Q: A lone tyrosine sits on a helix at this site, among aliphatic and acidic side chains. The target is a SPOR domain-containing protein from Polaribacter: MKNFLFLIFMSFFFINTNSLSAQENENYLKVIAKSLPEQYLKSNSELFYTIQIGAFKNENKILDSVDNIVKTKENNLTKYRLGEFSTYEEAVEYKKMLLSVCNDAFIVPIKNGERIHIREALKLSAIL

The starting design is a 64-residue minibinder: DEKKDKKFQLKLLAVMYKIPKKILNKLEKKGKKNSKKIKERIKILKKQLISIKKQYKEVLKSLN

The two are predicted to dock like this:
């Protein structure tokens, strides 16, 4: 069973060639060891991607005056984030456009209202 | 200066507009076979696009 699920997982990567190539390897066995229904429920629970365009010790007046930017305080920084994307590919597309205006824009995955590591988010997205 | 800040805001607002517009166009092309979740997403996207467009016009007017 473990080898069969692993082969199916690897075949999925082949079919979807290299858009995910940078994310492979560690923890595949952890993913395979979990039951699919349980992993599906966890991976669907409020996972989305947003683009962080700035982080400042003080509030940024220019960004504060722009509507539709999500402002949050984390680790003594005021962070500015744009959008809510269900897939990494959508977030990448938006980030590419934002880089022409905000050089330091990067993708932040959010699960259940909390930032998680991008590697974990991509593993969750790959199960689906 | 203030003009430089407003030009930055216009560039940012223009980019902020493009992706929700692209997503909305895709969702509306599928016709009226929309689930409740998709209809709510369309509503949210339309509201965001209206807000972004309104602010773009306001900032542009303040430059002139």
């Amino acid at each position: 069973m473990k080898n069969f699920l692993f082969l199916i997982f690897m075949s999925f990567f082949f079919i979807n060639t290299n858009s995910l190539s940078a994310q492979e390897n560690e923890n595949y066995l952890k993913v395979i060891a979990k039951s699919l229904p349980e992993q599906y429920l966890k991976s669907n629970s409020e996972l989305f991607y947003t683009i962080q365009i700035g982080a400042f010790k003080n509030e940024n007046k220019i960004l504060d005056s722009v509507d539709n930017i999500v402002k949050t305080k984390e680790n003594n920084l005021t962070k500015y984030r744009l959008g809510e994307f269900s897939t990494y590919e959508e977030a990448v597309e938006y980030k590419k456009m934002l880089l022409s205006v905000c050089n330091d824009a990067f993708i932040v995955p959010i699960k259940n209202g909390e930032r998680i590591h991008i590697r974990e988010a991509l593993k969750l997205s790959a199960i689906l | 200066d203030e003009k430089k800040d407003k030009k930055f805001q216009l560039k940012l607002l223009a980019v902020m507009y493009k992706i929700p517009k692209k997503i909305l166009n895709k969702l509306e092309k599928k016709g009226k076979k929309n689930s409740k979740k998709i209809k709510e997403r369309i509503k949210i996207l339309k509201k965001q696009l209206i807000s972004i467009k309104k602010q773009y016009k306001e900032v542009l007017k303040s430059l002139n």

What kind of evidence is there?

A: Every structure and outcome here is predicted by a model, and none is measured. Each mutant is compared with the parent, the best design so far.

Q: What about methionine in place of Phe8 and glutamine in place of Lys22? On binder helix 1, Phe8 packs against target Ile62, Leu63, Val101 and Cys102, while Lys22 pairs with target Glu93.

A: The mutant scores far below the parent, with no reliable pose. Losing the ring or the charge could be responsible.

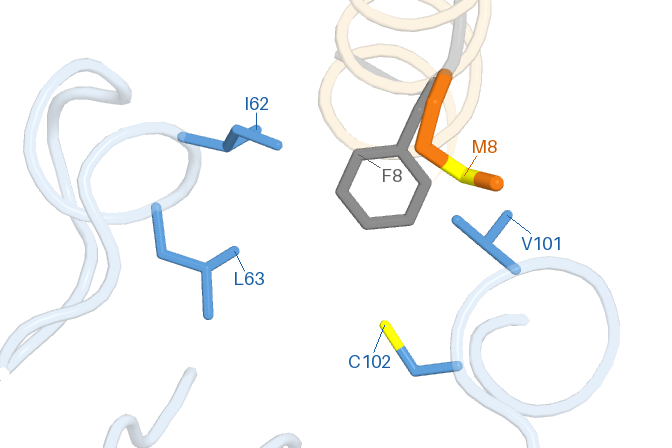
Methionine (orange) in place of binder Phe8 (gray), overlaid on the parent's pose by target Ile62, Leu63, Val101 and Cys102 (blue). In every panel, a dashed line is a polar contact in that particular model; the text counts only contacts that most of the models share.

Q: Arginine in place of Leu12, and leucine in place of Ile52? Leu12 touches target Ile53; Ile52, on helix 2, grazes target Asn68.

A: Far below, and the placement is uncertain. Arginine probably brings charge into a hydrophobic spot.

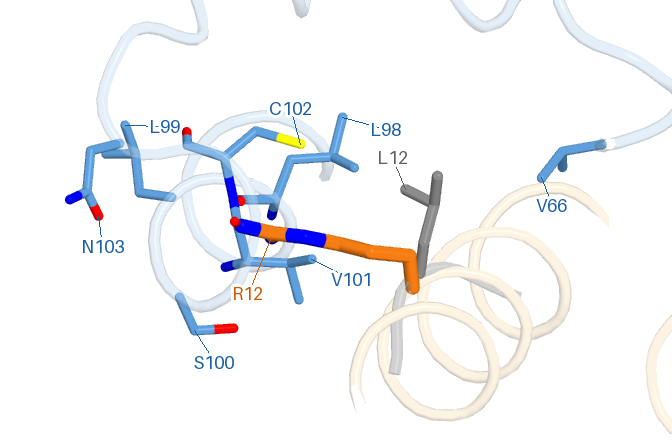
Arginine in place of Leu12, overlaid near target Val66, Leu98 and Val101.

Q: Tyrosine in place of Val15, which rests on target Met97 and Leu98, and glycine in place of Ser51, which hydrogen-bonds to target Asn68?

A: This pair scores far below, without a dependable pose. Tyrosine may crowd the interface, and glycine may loosen helix 2.

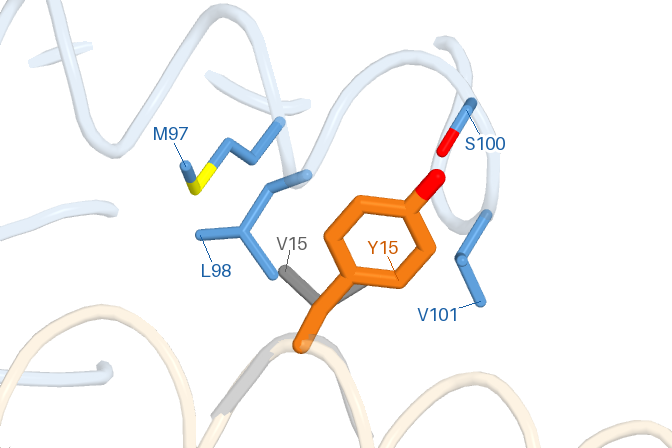
Tyrosine in place of Val15, overlaid near target Met97 and Leu98.

Q: Valine in place of Gln9, and tyrosine in place of Arg41? Gln9 hydrogen-bonds to target Ser65 and the Ile62 backbone, and touches Val66; Arg41 has no steady partner.

A: It scores below the parent. The binder shifts, with Val9 on target Ile62 and Leu63, and Tyr41 on target Leu29. Valine's side chain cannot hydrogen-bond, a plausible cost.

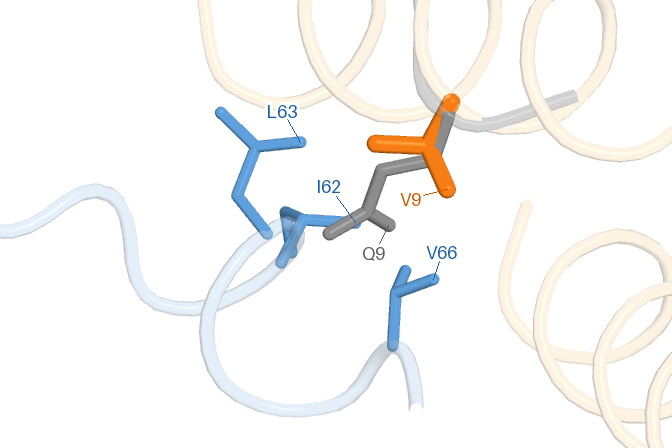
Valine in place of Gln9, near target Ile62, Leu63 and Val66.

Q: Isoleucine in place of Phe8, in its hydrophobic patch, and lysine in place of Ile52, beside target Asn68?

A: The score falls far below, and no pose is trustworthy. Branched isoleucine may cover the patch poorly, though lysine could contribute.

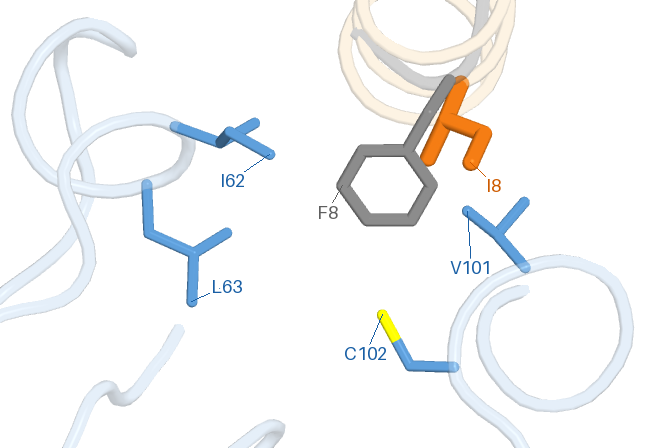
Isoleucine in place of Phe8, overlaid near target Ile62, Leu63, Val101 and Cys102.

Q: Tryptophan in place of that same Phe8, with asparagine in place of Ile19, which packs against target Phe85, Tyr94 and Met97?

A: Below the parent. In a shifted pose, Trp8 hydrogen-bonds to the target's Val101 backbone but loses Cys102, and Asn19 loses Met97. Polar asparagine likely suits this oily surface poorly.

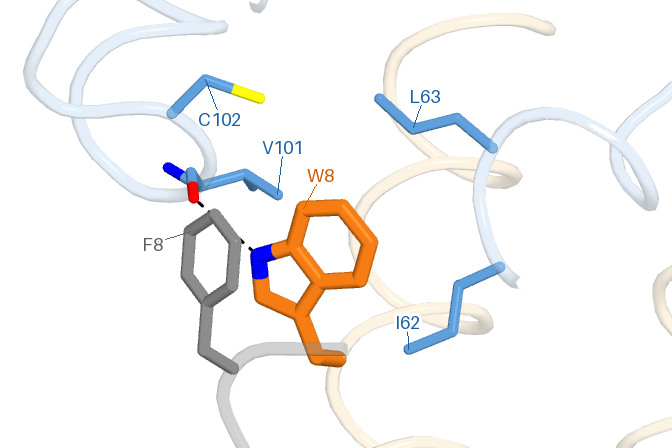
Tryptophan in place of Phe8, near target Ile62, Leu63, Val101 and Cys102.

Q: Phenylalanine in place of the hydrogen-bonding Gln9, and isoleucine in place of Met16, which reaches target Val66, Asn68, Ile69 and Leu82?

A: That lands far below, with no settled pose. Either glutamine's polar tip or methionine's flexible reach may be missed.

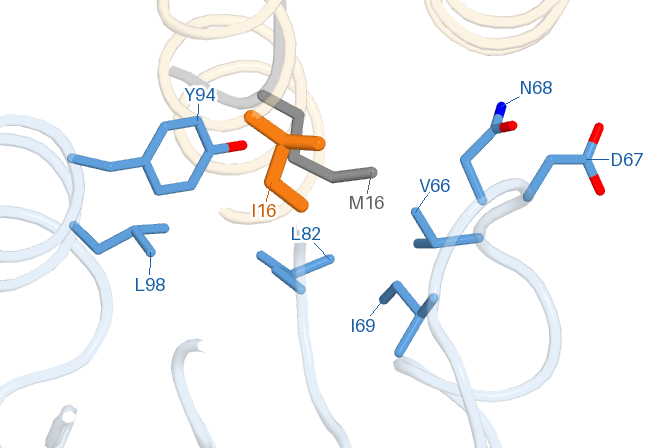
Isoleucine in place of Met16, overlaid near target Val66, Asn68, Ile69 and Leu82.

Q: Tyrosine in place of Pro20, which brushes target Tyr94, and arginine in place of Lys26, which has no lasting contact?

A: This mutant scores above the parent and replaces it. The pose shifts: Arg26 forms a salt bridge with target Glu93 and a hydrogen bond with Tyr94, while Tyr20 skims target Asn68, Leu82 and Gly83. Arginine's broad charged tip may help, as may removing proline from helix 1.

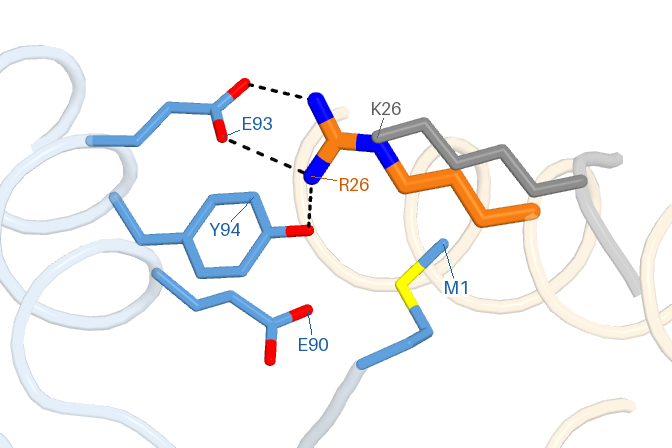
Arginine in place of Lys26, near target Glu90, Glu93 and Tyr94.

Q: Leucine in place of Met16, which spans target Val66 to Leu82, and glutamine in place of Lys22, which meets target Glu93 and Tyr94?

A: The result is below the new parent. The binder moves, Leu16 keeps only target Leu82, and Gln22 trades the salt bridge for a hydrogen bond. Shorter reach and lost charge are both plausible causes.

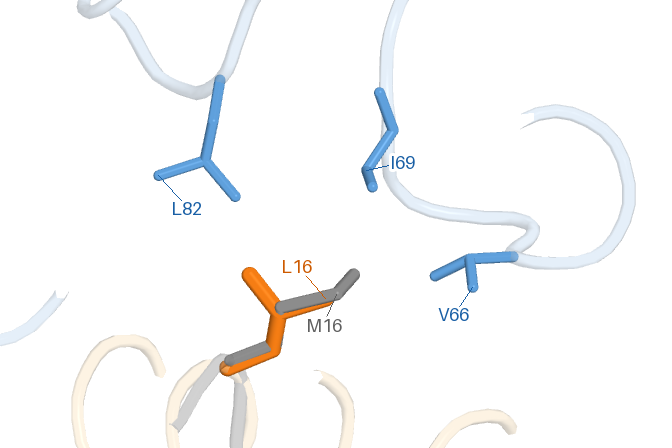
Leucine in place of Met16, near target Val66, Ile69 and Leu82.

Q: Glutamate in place of Phe8, against target Ile62 and Val101, and glutamine in place of Lys30, which has no steady partner?

A: It scores below. Glu8 only grazes target Ile62, and Gln30 stays unengaged, so exchanging a hydrophobic ring for a charge is the likelier cause.

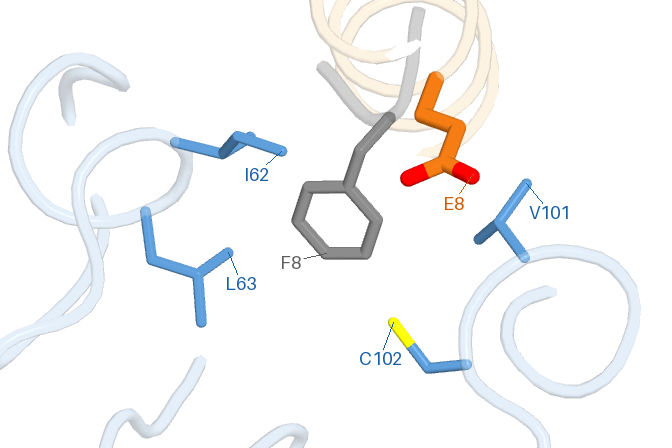
Glutamate in place of Phe8, near target Ile62, Leu63, Val101 and Cys102.

Q: Valine in place of both Leu13, which touches target Val66, and Ile23, which now lies on target Phe85 and Tyr94?

A: The pair scores above and becomes the parent. Val23 keeps both aromatic partners and Val13 recedes from Val66. Binder Gln9 regains Val66 but loses its backbone hydrogen bond. These contacts do not clearly explain the gain.

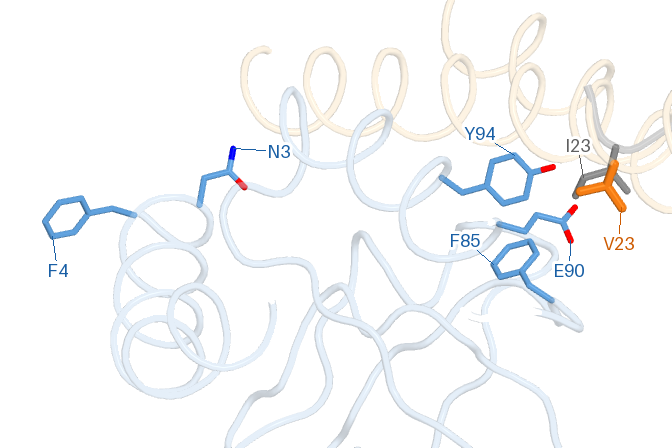
Valine in place of Ile23, near target Phe85, Glu90 and Tyr94.

Q: Tyrosine in place of Ile19, and tryptophan in place of Val23? Both existing residues touch target Phe85 and Tyr94; Ile19 also reaches Met97 and Leu98.

A: Far below the parent. The pose moves, Tyr19 loses Leu98, and Trp23 leaves the aromatics for target Ile32 and Glu90. Together the rings seem too bulky.

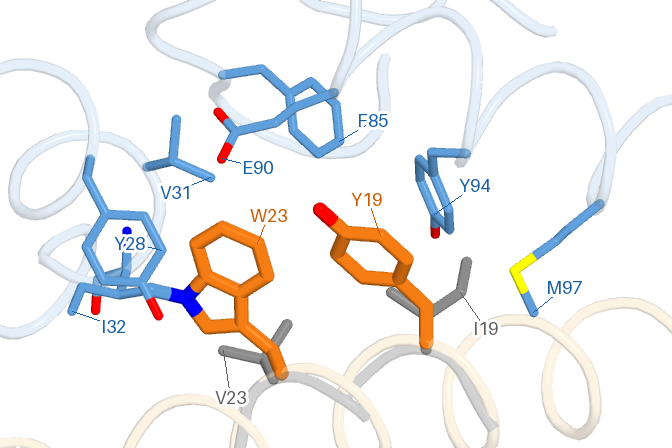
Tyrosine in place of Ile19 and tryptophan in place of Val23, near target Ile32, Phe85, Glu90 and Tyr94.

Q: Alanine in place of Phe8, on the hydrophobic patch, and histidine in place of Ser51, now hydrogen-bonded to target Asp67?

A: The mutant scores far below. In the shifted pose, His51 still bonds to Asp67, but Ala8 has no steady contact, which points to the vacated patch.

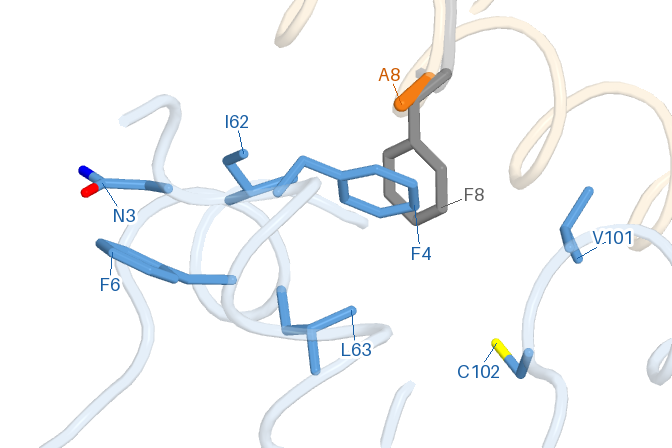
Alanine in place of Phe8, near target Ile62, Leu63, Val101 and Cys102.

Q: Lysine in place of Tyr20, and asparagine in place of Gln55? Both existing residues hydrogen-bond to target backbone: Tyr20 at Gly83, and Gln55, from helix 2, at Ser65 and Asp67.

A: Far below, with no credible pose. Lysine lacks the ring and hydroxyl, and asparagine may be too short to bridge the backbone.

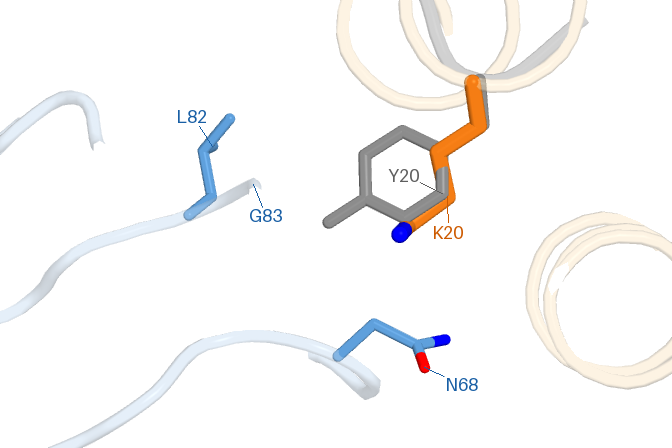
Lysine in place of Tyr20, overlaid near target Asn68, Leu82 and Gly83.

Q: Tyrosine in place of the unengaged terminal Asp1, and leucine in place of Arg26, which now bonds to target Glu90, Glu93 and Tyr94?

A: This one scores below. Tyr1 finds no partner and Leu26 merely rests on Glu90, so the lost polar network probably accounts for it.

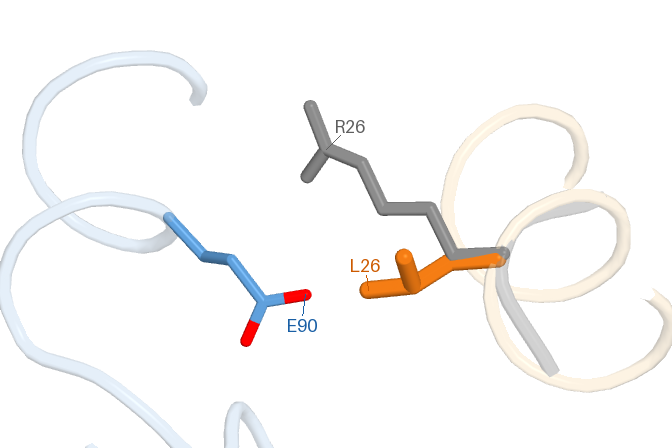
Leucine in place of Arg26, near target Glu90.

Q: Proline in place of Val15, on target Met97 and Leu98, and glutamine in place of Arg26, by the target glutamates?

A: The score drops far below. The binder shifts, Pro15 sits on target Tyr94 and Met97, and Gln26 hardly reaches Glu90. Proline may distort helix 1, adding to the loss of charge.

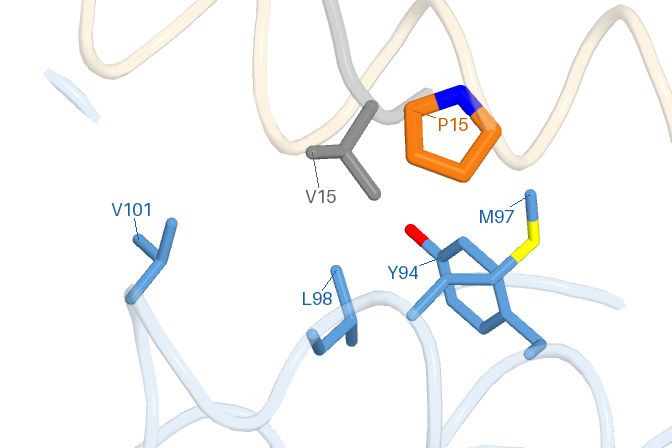
Proline in place of Val15, near target Tyr94, Met97 and Leu98.

Q: Alanine in place of the salt-bridging Arg26, and aspartate in place of Gln55, which holds the target backbone at Ser65 and Asp67?

A: It comes in below the parent. Ala26 loses its contacts. Asp55 keeps the Asp67 backbone bond but loses Ser65, and its charge sits near Asp67's own. Both mutations plausibly cost something.

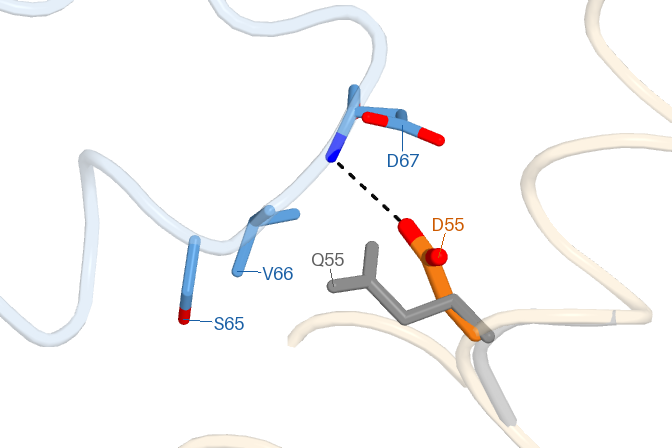
Aspartate in place of Gln55, near target Ser65, Val66 and Asp67.

Q: Which design is best overall?

A: The one carrying Val13, Tyr20, Val23 and Arg26. It scores far above the start, and its interface is confidently predicted: DEKKDKKFQLKLVAVMYKIYKKVLNRLEKKGKKNSKKIKERIKILKKQLISIKKQYKEVLKSLN

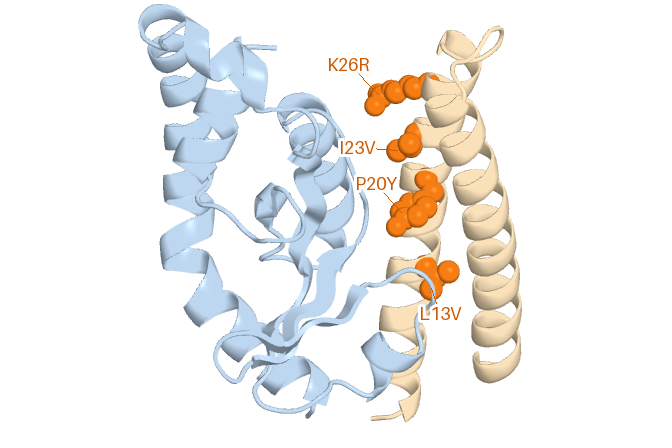
The final complex, with the target pale blue, the binder pale orange and the changed side chains as orange spheres.

Q: What does this target want from a binder?

A: Every mutant changes two positions, so individual preferences are inferred. The predictions favor a hydrophobic face on helix 1: Phe8 over target Ile62, Leu63, Val101 and Cys102, flexible Met16 reaching target Ile69 and Leu82, and modest aliphatic side chains at binder positions 12, 15, 19 and 23.

Around that face, they favor binder Lys22 and Arg26 opposite the target's glutamates, with Gln9, Tyr20 and Gln55 supplying hydrogen bonds. They disfavor charge or extra bulk in the hydrophobic face, proline within helix 1, and an acid beside target Asp67.